# Side-chain swaps in a minibinder against a GrpE protein homolog

The target was a GrpE protein homolog from Protostomia.

Target sequence: MNASETNGQNSANEDNELSRMRDENKKLIDLVAEIDDKYKRSLADAENTRIRMRKQVDDAKVYGIQSFCKDLLEVADVLHTAVDSVPQEAIRGDNKVLKSLYSGLEMTEKQLQTVFRRHGLIQMNPIGEKFDPNSHHALFEALVPDKEPGSVATVTKVGYKLHDRTIRPAMVGVVKANP

Starting binder sequence: MKIIIDVYIENKNGEIKLFAIFILEPDDDDEIKEALKAIFKFIDELYNSAPDDEDNKLYIYIEYIR

Every structure and every effect on binding described here was computed rather than measured.

## Step 1: E15->D

The first swap, E15->D, shortened an acidic side chain on the binder's second strand, where E15 had no lasting contact with the target. The predicted interaction between the target and this variant was essentially unaffected. D15 made no lasting contact either, so the position probably lay too far from the target for the change to matter. The starting design remained the running best.

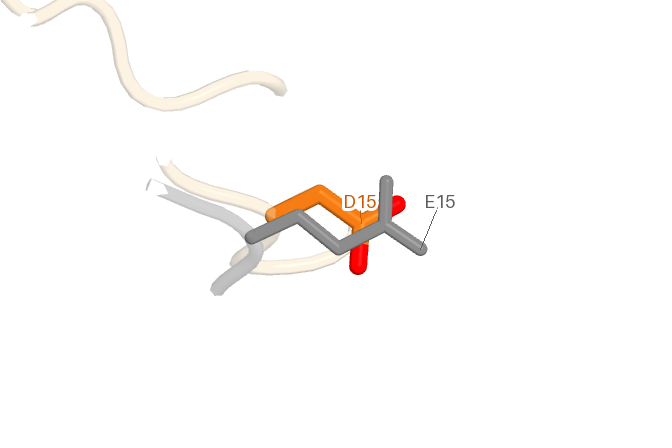
E15->D, with the old side chain in gray and the new one in orange; target residues, blue in the close-ups, are too distant to appear here. Here and below, any dashes link polar atoms that lie close in one sampled model; the discussion ignores those that don't recur across predictions.

## Step 2: I39->L

I39, on the binder's first helix, rested against the target's F140. The binder was modified through I39->L, and its predicted affinity held steady. L39 met the same ring, and the binder's F42 now reached F140 too. The two aliphatic isomers apparently covered this aromatic surface about equally well, and the swap was not kept.

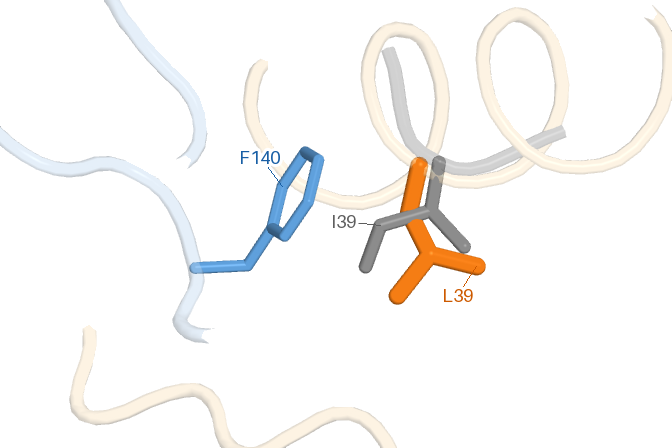
I39->L beside the target's F140.

## Step 3: F22->W + A38->M + F42->E

Three binder residues changed together. On the second strand, F22 had touched the target's F140 and A142. On the helix, A38 had touched target T156, and F42 had touched target A153 and T154. The complex with the F22->W + A38->M + F42->E variant was predicted to bind far less tightly than the running best.

The variant could not be placed reliably on the target, so its contacts were unknown. Larger side chains at 22 and 38 may have crowded the interface, and glutamate may have brought a charge onto a mostly nonpolar patch. No single swap could be blamed, and all three were dropped.

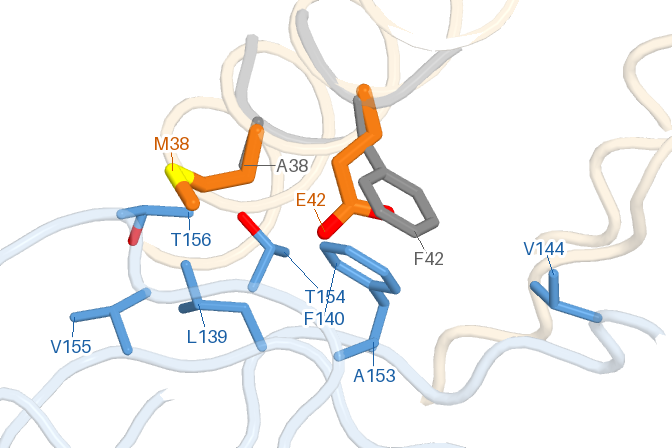
F42->E and A38->M, laid onto the earlier design's pose, near target residues including F140, A153, T154 and T156.

## Step 4: A20->S + L24->H + F42->Y

On the binder's second strand, A20 grazed the target's L143 and V144, while L24 lay against target F140. The binder's F42 covered target A153 and T154. Binding was examined for the A20->S + L24->H + F42->Y variant, and the result was a predicted loss relative to the running best.

Again no trustworthy arrangement of the complex emerged. Each swap added a polar group near largely nonpolar surface, where shedding water could have been costly, but their effects could not be separated. The set was discarded.

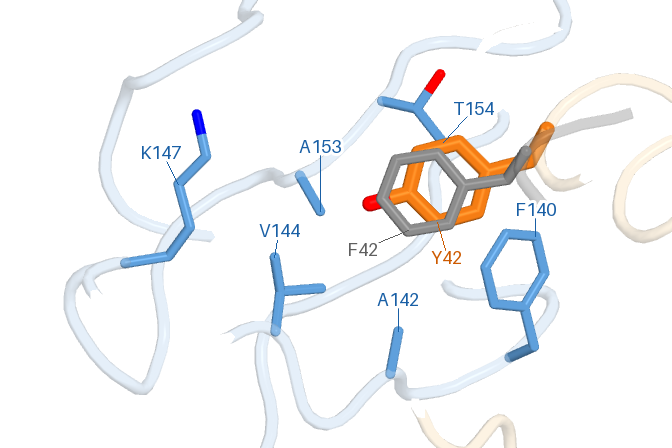
F42->Y with the target's F140, A142, V144, K147, A153 and T154.

## Step 5: F22->I

The ring of the binder's F22 sat against the target's F140 and A142. As a result of F22->I, predicted affinity was neither gained nor lost. I22 kept both partners. Elsewhere, binder F42 picked up target F140 and V144, while binder A35 lost target L139. A smaller hydrophobic side chain seemed sufficient at position 22, but without a clear advantage for it, F22 stayed.

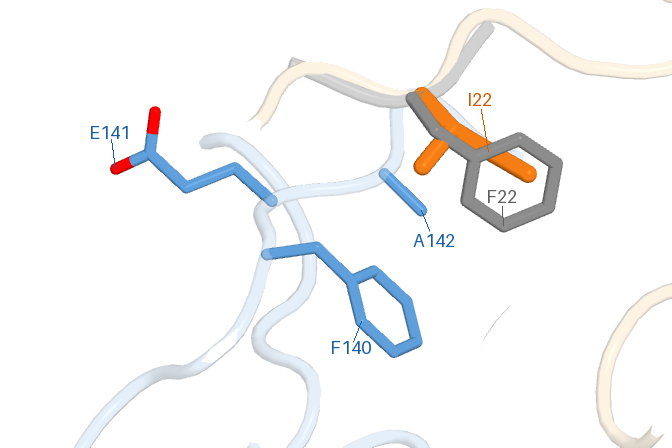
F22->I beside the target's F140, E141 and A142.

## Step 6: I23->E

The binder's I23 formed a backbone hydrogen bond with the target's E141 and leaned on target K176. The modelled interaction between the target and the I23->E variant was about the same as before.

E23 preserved both contacts and added a salt bridge to K176, but it also brought its negative charge close to that of E141. Attraction and repulsion may have cancelled, since a new charge feels all of its neighbors. I23 was retained.

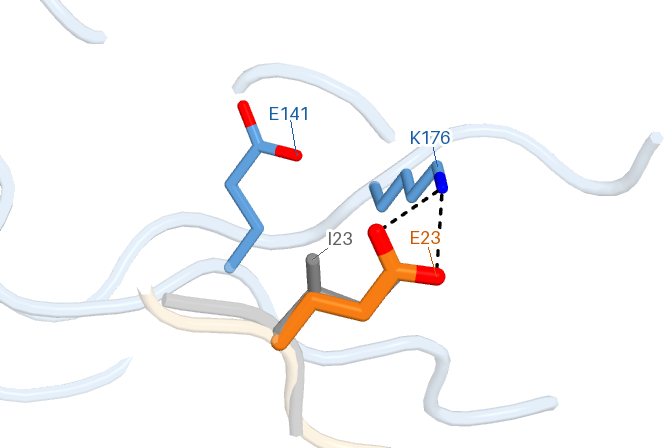
I23->E with the target's E141 and K176.

## Step 7: L46->M

L46, farther along the binder's helix, touched V144 in a target loop. With the binder modified through L46->M, its computed affinity held steady. M46 only brushed V144, which suggested that a close fit at this spot contributed little. The swap was not carried forward.

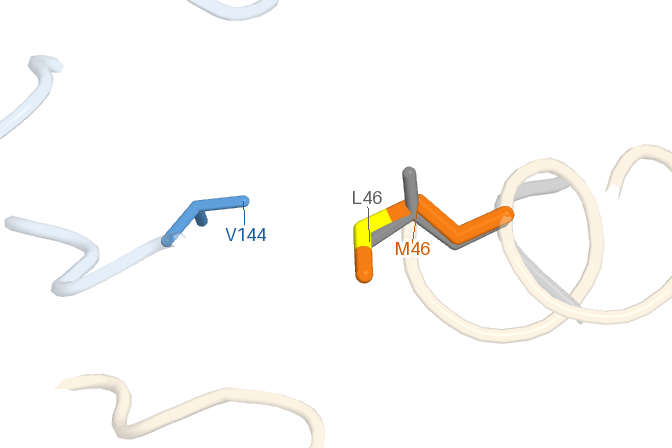
L46->M beside the target's V144.

## Step 8: F22->S + A35->K + F42->W

In the running best, the binder's F22 touched target F140 and A142, its A35 touched target L139, and its F42 touched target A153 and T154. The complex with the F22->S + A35->K + F42->W variant was expected to bind about as tightly as the running best.

The binder, however, shifted. S22 gave up the packing of the old ring and formed a backbone hydrogen bond with target E141, replacing the one from binder I23. The backbone bond to target L143 passed from binder I21 to A20, and I21 no longer rested on that leucine. K35 still touched target L139, W42 spread over target F140, A142, V144, A153 and T154, and binder F19 reached target V144 and P145.

The broad tryptophan contact may have offset what was lost at position 22, although no variant isolated it. The starting design remained the running best.

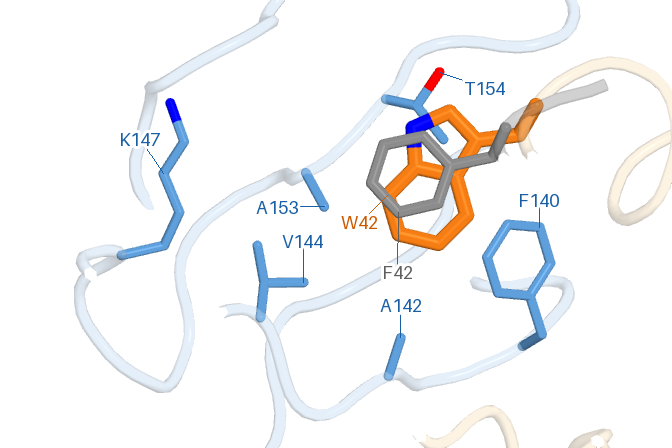
F42->W among the target's F140, A142, V144, K147, A153 and T154.

## Step 9: E34->D

E34, on the binder's helix, lay against the target's L139. When binding was computed for the E34->D variant, the result was parity with the running best. The shorter D34 made only glancing contact with target L139 and T156. Loosening the contact cost little, perhaps because an acidic side chain had gained little from lying beside a leucine. The swap was set aside.

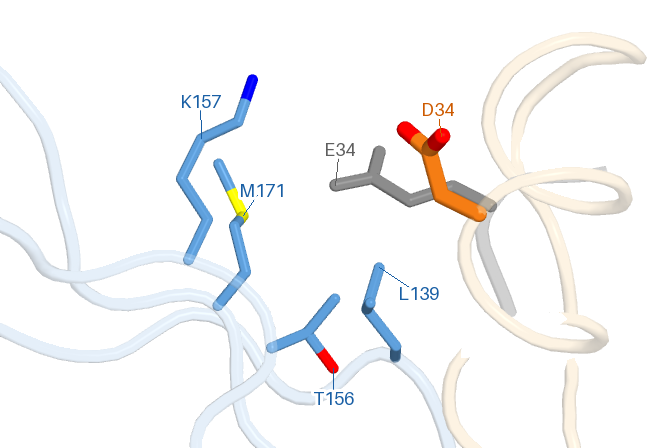
E34->D with the target's L139, T156, K157 and M171.

## Step 10: F22->Y

F22->Y added a hydroxyl to the binder ring that rested on the target's F140 and A142. As a result, predicted affinity was lost. Y22 touched the same residues, so the contacts alone did not explain the decline. Since isoleucine had been tolerated, as had serine in a shifted complex, the difficulty may have been extra length or a poorly accommodated polar group at the ring's tip. F22 was kept.

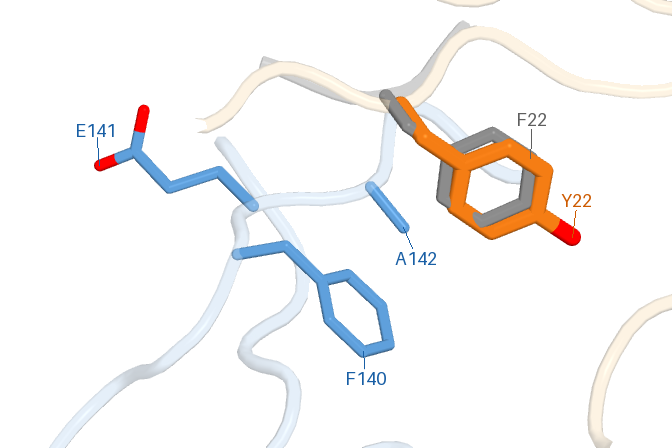
F22->Y beside the target's F140, E141 and A142.

## Step 11: E34->L

E34->L put a nonpolar side chain in place of the binder glutamate that touched the target's L139. The predicted interaction between the target and this variant benefited.

L34 kept the contact with L139 and also settled against target T156. Leucine could presumably cover the target's leucine and the threonine methyl group without the cost of partly burying a charge. This reading also fitted aspartate, which had kept the charge and brought no gain. The E34->L design became the running best.

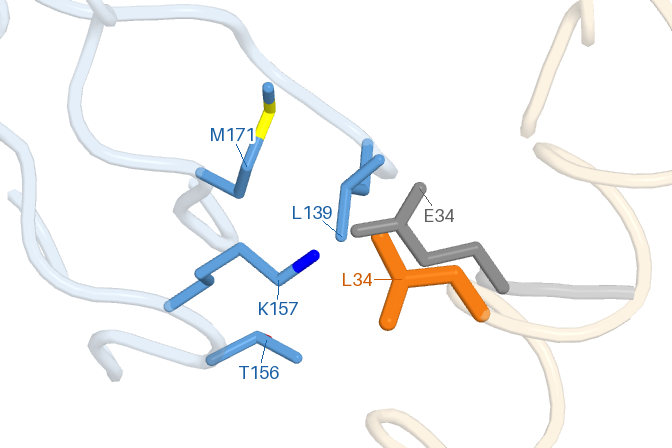
E34->L with the target's L139, T156, K157 and M171.

## Step 12: A20->F

The small A20 on the binder's second strand only skimmed the target's L143 and V144. The running best was modified through A20->F, and its predicted affinity fell sharply.

F20 pressed against V144, while the binder's L46 lost its contact with that residue. Weakening the L46 contact had been harmless in step 7, so this exchange hardly accounted for so large a drop. The ring may have been too bulky for the space between strand, helix and target loop. A20 stayed.

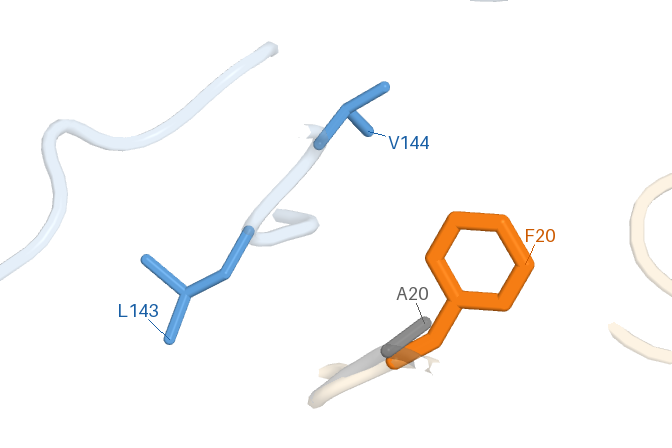
A20->F beside the target's L143 and V144.

## Step 13: A38->G

A38->G removed the methyl group from a binder helix residue that touched the target's T156. The complex with this variant was predicted to bind more tightly than the running best.

G38 made only faint contact with target F140, T154 and T156, but the binder's L34, one turn away, now reached target M171. Glycine usually destabilizes a helix, yet here the missing methyl may have let the helix settle more snugly on the target. The running best now carried E34->L + A38->G.

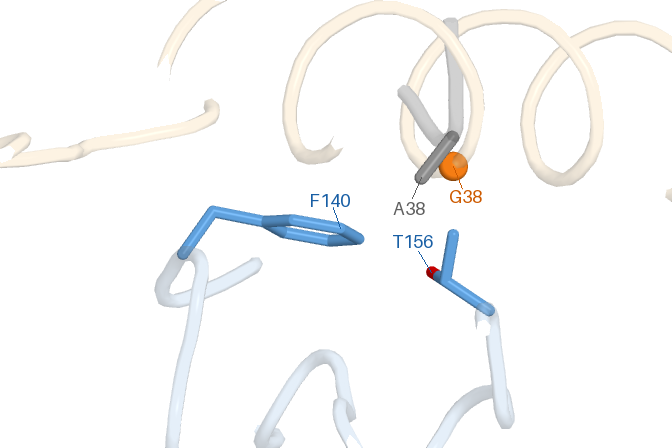
A38->G beside the target's F140 and T156.

## Step 14: L24->F

The binder's L24 rested on the target's F140. Binding was examined for the L24->F variant, and the prediction was parity with the running best. F24 still met F140, and binder L34 gained target K157, but packing was lost between binder E31 and target H137 and between binder A35 and target L139. The larger ring seemed to redistribute contacts without improving the overall fit, and L24 was retained.

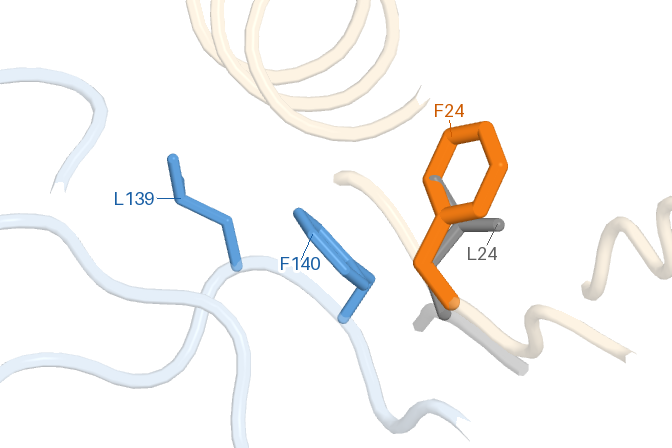
L24->F beside the target's L139 and F140.

## Step 15: F42->Y + N48->Y + Y59->H

In the running best, the binder's F42 touched the target's V144, K147, A153 and T154. Neither N48 on the binder's helix nor Y59 on its third strand had a lasting target contact. As a result of F42->Y + N48->Y + Y59->H, predicted affinity was gained.

Y42 lay against only A153 and T154, and Y48 and H59 made no lasting contact, so the contacts offered no explanation. F42->Y had also been part of the unfavorable set in step 4, and neither step isolated its effect. All three swaps were carried forward together.

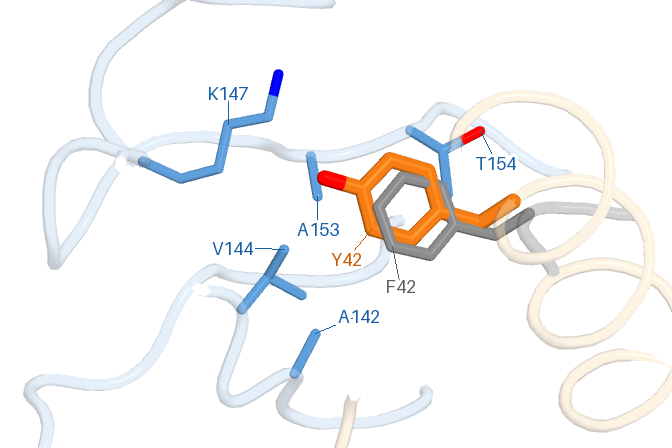
F42->Y with the target's A142, V144, K147, A153 and T154.

## The final design

The best design overall carried E34->L + A38->G + F42->Y + N48->Y + Y59->H. It was predicted to bind far better than the starting design, and its interface was modelled with confidence.

Final binder sequence: MKIIIDVYIENKNGEIKLFAIFILEPDDDDEIKLALKGIFKYIDELYYSAPDDEDNKLHIYIEYIR

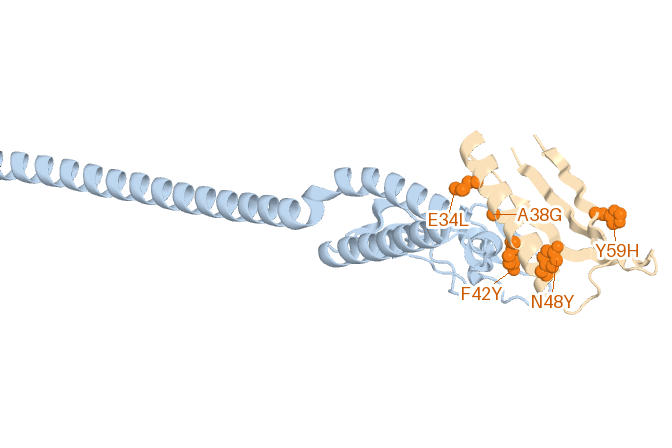
The whole final complex, with the target in pale blue, the binder in pale orange and the side chains that differ from the start as orange spheres.

## What this target wanted from a binder

The predictions favored a strand paired with the target's backbone, beside a helix presenting mostly nonpolar side chains. Binder I21 and I23 made the backbone hydrogen bonds to target L143 and E141, while binder F22, L24 and I39 gathered around target F140. Those three positions accepted other hydrophobic residues (isoleucine, phenylalanine and leucine, respectively) without benefit.

Along the helix, binder E31 hydrogen-bonded to target H137, binder A35 touched target L139, and binder L46 touched target V144. The clearest preferences were for leucine over an acid at binder position 34, facing target L139, T156, K157 and M171, and for glycine over alanine at 38. An aromatic residue at 42 covered target A153 and T154, though tyrosine was favored only in company with Y48 and H59.

The predictions argued against a bulky ring at binder position 20 and tyrosine at 22. They also disfavored two combinations: added bulk at 22 and 38 with a charge at 42, and polar groups at 20, 24 and 42 together. A salt bridge from position 23, formed beside a like charge, brought no expected gain in affinity.